# Changes to a helical minibinder against a DUF4258 domain-containing protein

The starting design is a 71-residue minibinder that lays two helices across the strands, loops and a neighboring helical surface of its target, a DUF4258 domain-containing protein.

Target sequence: MTPRGQRDYGGVRLSRHAVERFVERFGVEADRAEARLREALGRTRRLGRNPANGAIAVLALHEGRTLVAVLQDGTCLTVLTWNQFEPRLPDFGRPKVPRKWGRTLARLAAPVDEPKPRRPQS

Starting binder sequence: HPAAALQALYHVGLTIIVRLNQRRRERVREEARRRPGESEAEIRRRAEAVPEEFLRELDALMATMDRLARQ

Backbone model:
């Protein structure tokens, strides 16, 4: 069973820079780095979104150690340790769960078993 | 102002949870070194419990922030 907040980003494109930073910062063998990073990105939590450019920061674990990946336009741009990310945290606001999801998006996000009276729509 | 206060609470709570997890990981490694007779399975079980607990705390923070944002 997948936790409700878990996100699978294992399919994003990995920039060369992100893979190199993962090797450098987490000490992963270079010839395994891409596969290890994809594995970690398969089980993430969204930390927030940078409104200036639309990038999102996601938290993942590598061998129990916290890593933060910055994703934009379907690409993992870089990978940071928590200590490296922490000063940048104010740039990332928590993703809103819109109370007023557009009518289409709210319908698509509804649980599969929804037999009760419909929720109000705006 | 309320939105800014919620962001600050979130950032502080997140930082605390991650820092506590770092300290827990350090403690588990330190304890394993002091108990040389402990089996590898016992050490692994303790080490694997730390990430699970951390993710539960993070998910709880997220749920709390979502609830507060609805008020």
């Amino acid at each position: 069973m997948t936790p409700r907040g878990q996100r699978d980003y294992g399919g994003v494109r990995l920039s060369r820079h992100a893979v190199e930073r993962f090797v450098e910062r987490f000490g992963v063998e270079a010839d395994r780095a891409e596969a290890r990073l994809r594995e970690a990105l398969g089980r993430t939590r969204r930390l927030g979104r940078n409104p200036a450019n639309g990038a999102i920061a996601v938290l993942a674990l590598h061998e129990g150690r916290t890593l933060v990946a910055v994703l934009q336009d379907g690409t993992c741009l870089t990978v940071l340790t928590w200590n490296q990310f922490e000063p940048r945290l104010p740039d990332f606001g928590r993703p809103k769960v819109p109370r007023k999801w557009g009518r289409t998006l709210a319908r698509l996000a509804a649980p599969v078993d929804e037999p009760k009276p419909r929720r109000p729509q705006s | 102002h309320p939105a800014a206060a919620l962001q600050a609470l979130y950032h502080v709570g997140l930082t605390i949870i991650v820092r506590l997890n770092q300290r827990r990981r350090e403690r588990v490694r330190e304890e394993a070194r002091r108990r040389p007779g402990e089996s590898e399975a016992e050490i692994r079980r303790r080490a694997e419990a730390v990430p699970e607990e951390f993710l539960r705390e993070l998910d709880a923070l997220m749920a709390t922030m979502d609830r507060l944002a609805r008020q």

All structures and binding effects here are model predictions, not experimental findings. Residues belong to the binder unless marked as the target's.

On helix 1, L14 nestles among target L47, W82 and L89, while V18 meets target T66 and W82. Y10 hydrogen-bonds to the backbone of target L47, H11 rests against target L89 and P90, and R25 reaches the backbone of target E63 and G64. On helix 2, F54, L55 and L58 cover a patch around target L59 and L61. D59 forms a salt bridge with target R45, as D66 does with target R94.

## Round 1: Q22S and L58W

Under Q22S and L58W, the interface is predicted to become much weaker. L58 on helix 2 fits against target R45 and L59, whereas Q22 on helix 1 only grazes target W82 and N83. Tryptophan may be too bulky here, but the variant cannot be placed reliably, and neither change is tested alone. The starting design remains the current lead.

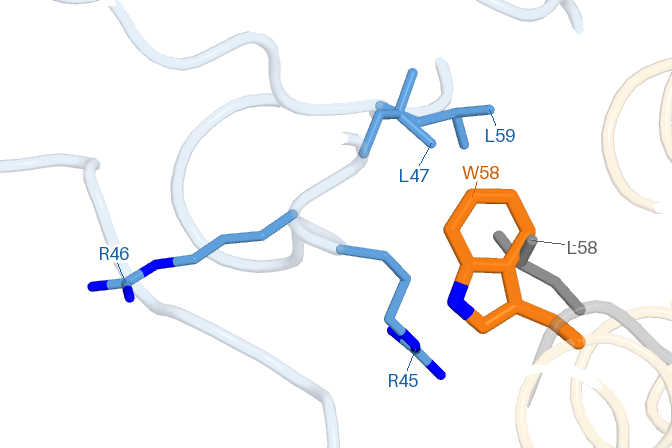
L58W overlaid on the earlier pose, with the old side chain gray, the new one orange, and target R45, R46, L47 and L59 blue. In every panel, a dashed line is a polar contact in that particular model; only those that persist from model to model count as bonds in the text.

## Round 2: E53R and L55F

With E53R and L55F on helix 2, computed binding comes out stronger than for the current lead. L55 meets only target L61, while F55 also reaches target R43 and R45, plausibly because a flat ring can lie along arginine side chains. Position 53 makes no lasting contact either way, though its charge reversal could contribute.

The binder shifts, with H11 and T15 gaining hydrogen bonds to target E86 and Q7 releasing the backbone of target R94. Both changes carry forward.

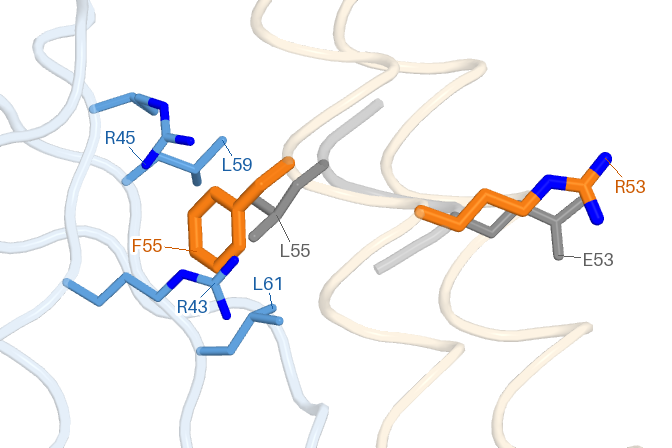
L55F and E53R, with target R43, R45, L59 and L61.

## Round 3: R27A and P51A

The pair R27A and P51A, compared with the current lead, is predicted to reduce affinity. Position 27 on helix 1 has no stable partner before or after, and position 51 on helix 2 only brushes target L61 in both designs. The binder moves, but the contacts do not explain the loss. Neither change is kept.

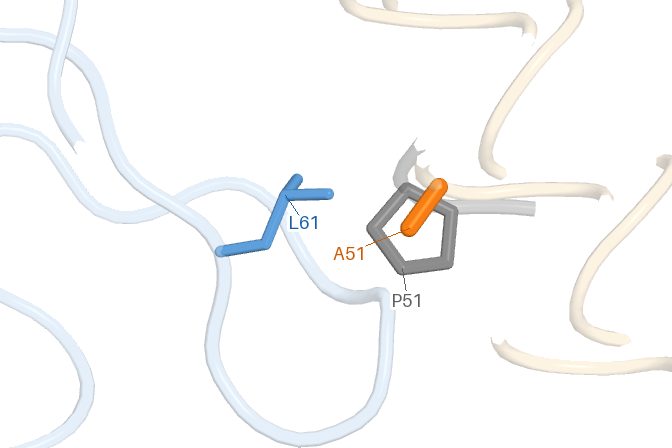
P51A near target L61, with the old binder overlaid on the new pose.

## Round 4: A3V and Y10W

If A3V and Y10W are made on helix 1, modelled binding is essentially untouched. V3 makes fuller contact with target L105. W10 gives up the tyrosine's hydrogen bond to the backbone of target L47 and its contact with target R94, settling against target L47 and L89. New nonpolar contact may offset the lost bond. The current lead stays.

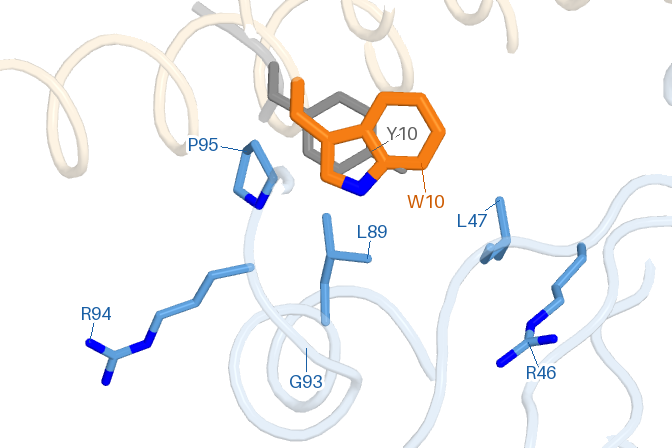
Y10W among target L47, L89, R94 and their neighbors.

## Round 5: R25F, A47M and P51A

In the presence of R25F, A47M and P51A, predicted binding appears enhanced. R25 on helix 1 bonds to the backbone of target E63 but holds its positive charge near target R65. F25 removes that likely repulsion and lies against target L61 and G64. On helix 2, M47 and A51 only skim the target, so F25 is the likeliest contributor, though it is not isolated.

As the binder resettles, R29 takes over the backbone bond to target E63, and R19 pairs with target E86 in place of the bonds from H11 and T15. All three changes carry forward.

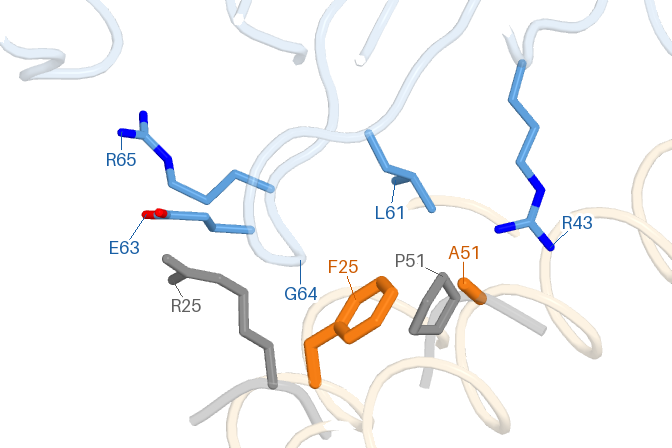
R25F and P51A, with target R43, L61, E63, G64 and R65.

## Round 6: R29L and E48D

With R29L and E48D present, the binder's grip is expected to hold. L29 on helix 1 cannot supply arginine's hydrogen bond to the backbone of target E63, and the shorter D48 on helix 2 loses a salt bridge to target R43. These links seem dispensable, perhaps because water competes for them. The current lead is unchanged.

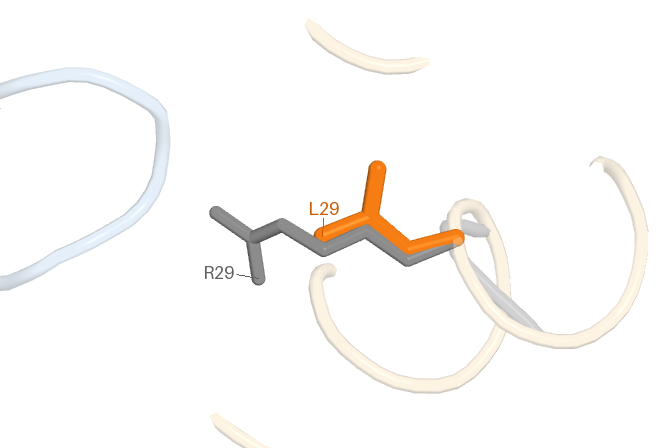
R29L, with the old binder overlaid on the new pose and no target residue near enough to draw.

## Round 7: M47Q and L68Q

Under M47Q and L68Q on helix 2, the modelled interface becomes weaker. Q47 loses methionine's light touch on target E63 and G64, while position 68 has no stable contact in either form. The binder shifts and F25 leaves target L61, which may outweigh new hydrogen bonds from H11 to target E86 and from N21 to target G64. Both changes are dropped.

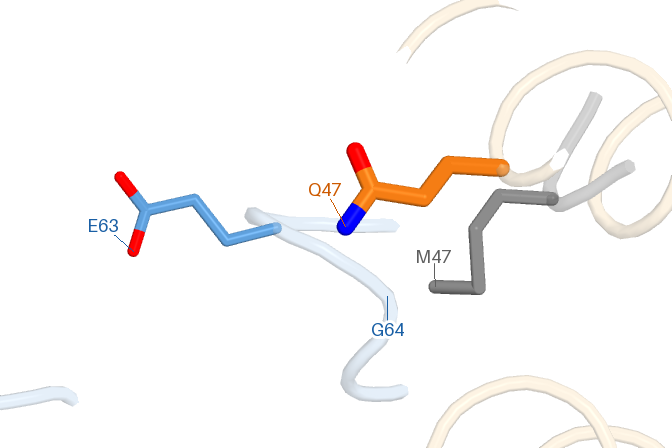
M47Q beside target E63 and G64.

## Round 8: Q7I, L14F and L68V

With Q7I, L14F and L68V, predicted binding comes out weaker than for the current lead. On helix 1, L14 spans target L47, W82 and L89, but F14 retains only target L47. The binder moves, I7 meets target L105, and V68 remains unengaged. A poor fit of the rigid ring in leucine's site is a reasonable inference, although the changes are not separated. None is kept.

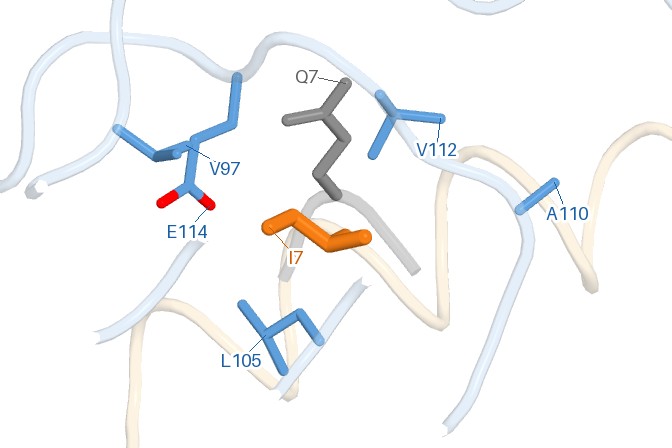
Q7I near target V97, L105 and V112, with the old binder overlaid on the new pose.

## Round 9: M47T, E52F and L68V

The helix 2 set M47T, E52F and L68V is predicted to preserve the current lead's affinity. T47 grazes target E63 and G64 as methionine does, F52 loses a faint contact with target R43, and V68 finds no partner. Elsewhere, V18 leaves target T66 and R29 moves from target E63 toward target R65, without evident net cost. The current lead stands.

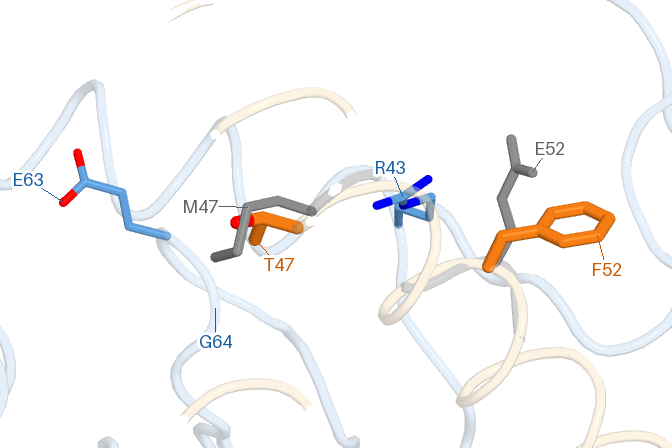
M47T and E52F, with target R43, E63 and G64.

## Round 10: F54N and M62Q

If F54N and M62Q are made on helix 2, binding is expected to stay about the same. N54 largely withdraws from target L59 and L61, and L14 loses target W82. Q62 replaces methionine's packing against target R94 with a hydrogen bond. That bond may compensate, or the F54 ring may matter less than its contacts suggest. Neither change is adopted.

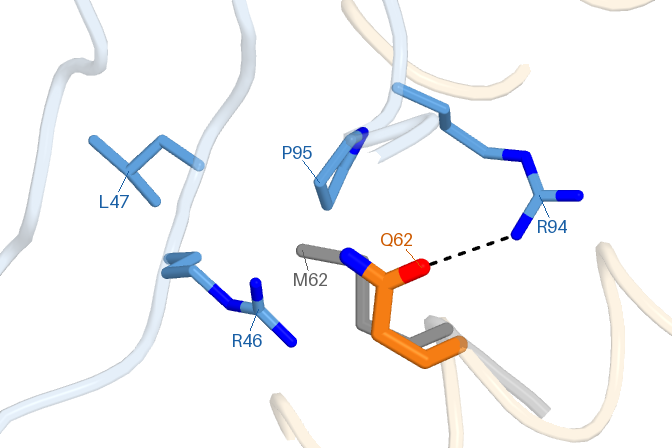
M62Q with target R46, L47, R94 and P95.

## Round 11: L6F, E52R and F55L

In the presence of L6F, E52R and F55L, computed binding appears unaffected. Position 6 on helix 1 and position 52 on helix 2 make only glancing contacts. Leucine at 55 now reaches target R43, R45 and L61 just as phenylalanine does, suggesting that covering this patch matters more than having a ring. The current lead is retained.

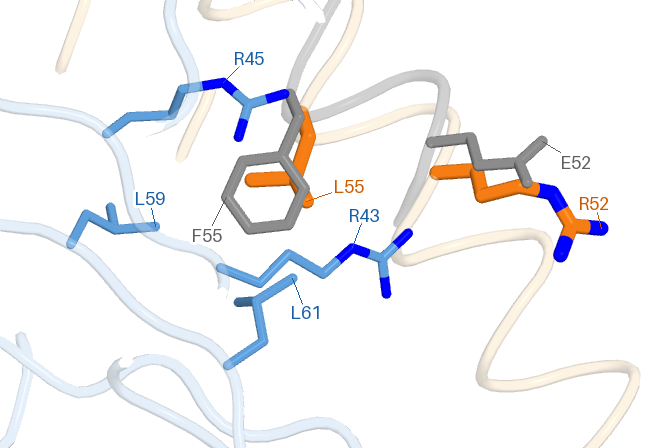
F55L and E52R, with target R43, R45, L59 and L61.

## Round 12: R19Q and Q71N

With R19Q and Q71N in place, the binder's hold is predicted to stay level. Neutral Q19 on helix 1 loses the salt bridge to target E86, which therefore seems to add little. Position 71, at the chain's end, has no lasting contact either way. Neither change carries forward.

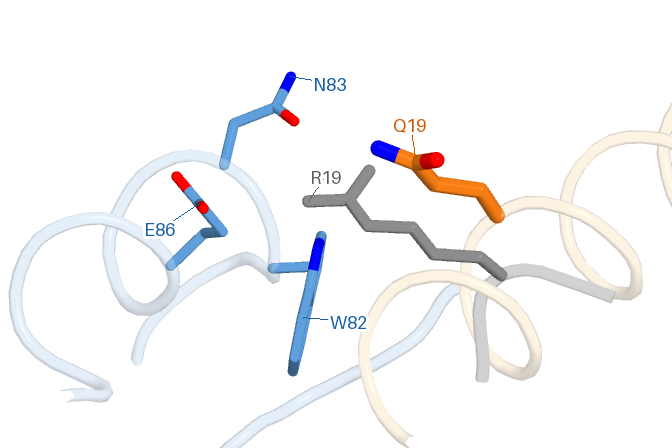
R19Q with target W82, N83 and E86.

## Round 13: F25Q and F55L

Under F25Q and F55L, the interface is expected to weaken. Q25 hydrogen-bonds to the backbone of target G64 but no longer covers target L61. L55 keeps target L61 while losing target R43 and R45, and V18, R29 and E48 also lose contacts. Since F55L is tolerated in round 11, the loss of F25 is the likelier cause, alone or together with the smaller residue at 55. Both phenylalanines stay.

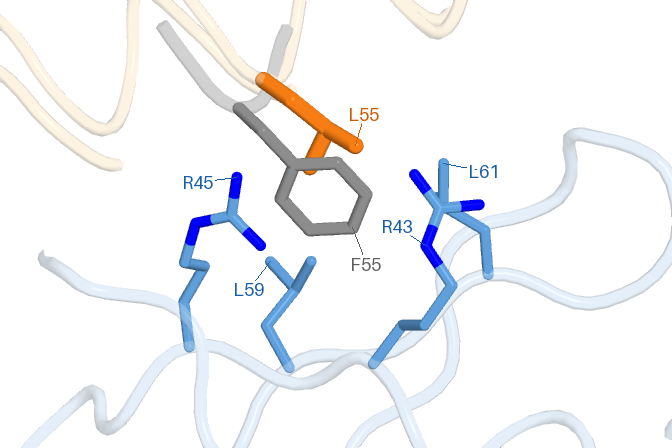
F55L with target R43, R45, L59 and L61.

## Round 14: L6K and Y10M

With L6K and Y10M on helix 1, modelled binding comes out weaker than for the current lead. K6 loses a marginal contact with target K96, and the binder shifts. M10 still meets target R94 but lacks the hydrogen bond to target L47. Tryptophan also loses that bond in round 4, yet gains packing that methionine does not, which may explain the difference. Lysine's charge could also be unwelcome near this basic loop. Neither change is kept.

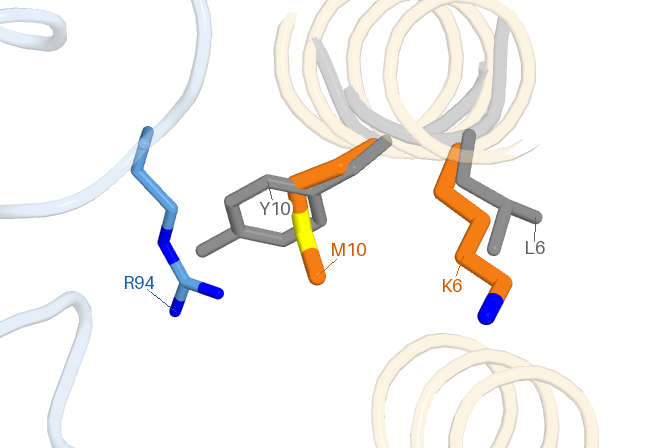
Y10M and L6K with target R94, the old binder overlaid on the new pose.

## Round 15: P2S and D66E

The pair P2S and D66E is predicted to leave affinity near that of the current lead, which stays. Neither position, early in helix 1 or late in helix 2, engages the target consistently before or after. The starting salt bridge from D66 to target R94 is already gone, and the longer glutamate does not restore it.

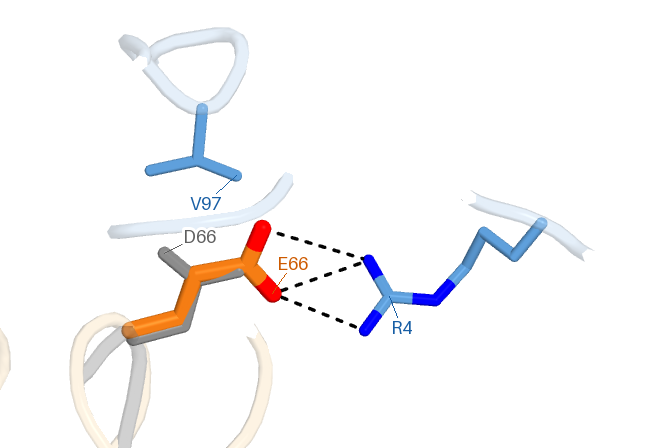
D66E near target R4 and V97, with the old binder overlaid on the new pose.

## Round 16: D59L and L68S

If D59L and L68S are made on helix 2, predicted binding is compromised. D59 lies against target R45 and pairs with its charge, whereas L59 turns to target G5 and L105. The lost salt bridge is the likely cost, though S68, which like leucine has no stable target contact, could affect the helix itself. Both changes are set aside.

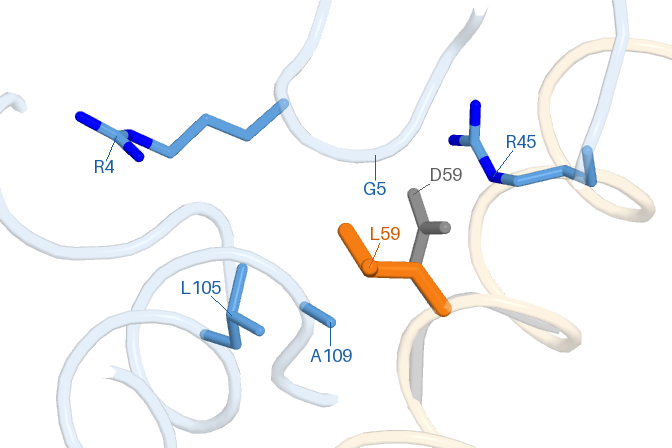
D59L with target G5, R45 and L105, the old binder overlaid on the new pose.

## Round 17: A3S, Q7L and R70Q

In the presence of A3S, Q7L and R70Q, modelled binding appears much the same. On helix 1, position 3 stays unengaged and L7 sits more snugly against target G93. On helix 2, Q70 loses arginine's contact with target R99. These effects may be small or may cancel, and the current lead remains.

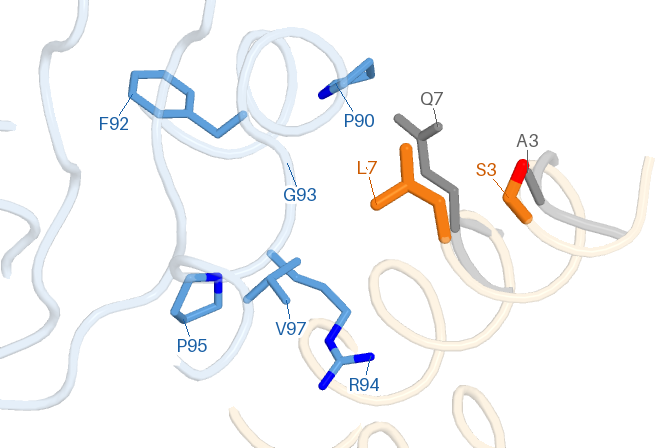
Q7L and A3S, with target P90, G93, R94 and nearby residues.

## The resulting design and what the target favors

The best design comes from round 5 and carries R25F, A47M, P51A, E53R and L55F. It is predicted to bind far better than the starting design, with a confidently modelled interface.

Final binder sequence: HPAAALQALYHVGLTIIVRLNQRRFERVREEARRRPGESEAEIRRRMEAVAERFFRELDALMATMDRLARQ

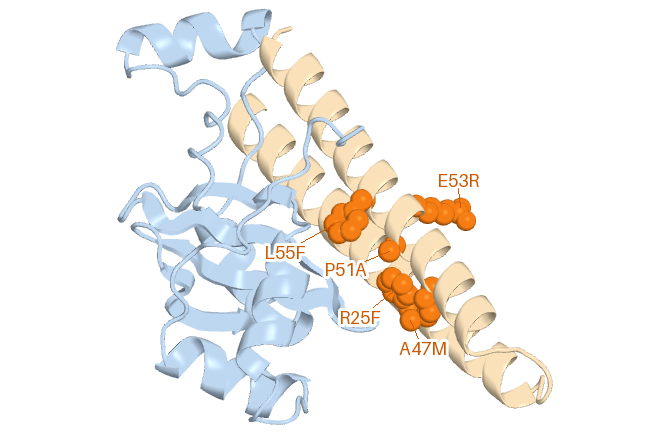
The final complex, with the target pale blue, the binder pale orange and side chains that differ from the start as orange spheres.

On helix 1, the predictions favor an aromatic residue at 10 beside target L47, and leucine at 14 among target L47, W82 and L89. H11 and V18 flank this site but are never varied. At 25, they favor phenylalanine against target L61 and G64 over arginine or glutamine.

On helix 2, they favor a hydrophobic residue at 55 that covers target R43, R45 and L61, leucine at 58 against target R45 and L59, and aspartate at 59 to pair with target R45. The polar links from R19, R29 and E48 appear optional, and F54N is tolerated alongside M62Q.

The predictions argue against large rings at 14 and 58, methionine at 10, a positive charge at 25 beside target R65, and removing the acid at 59. Every round combines changes, so these preferences remain inferences, and even positions with little target contact can alter the pose and lower predicted affinity.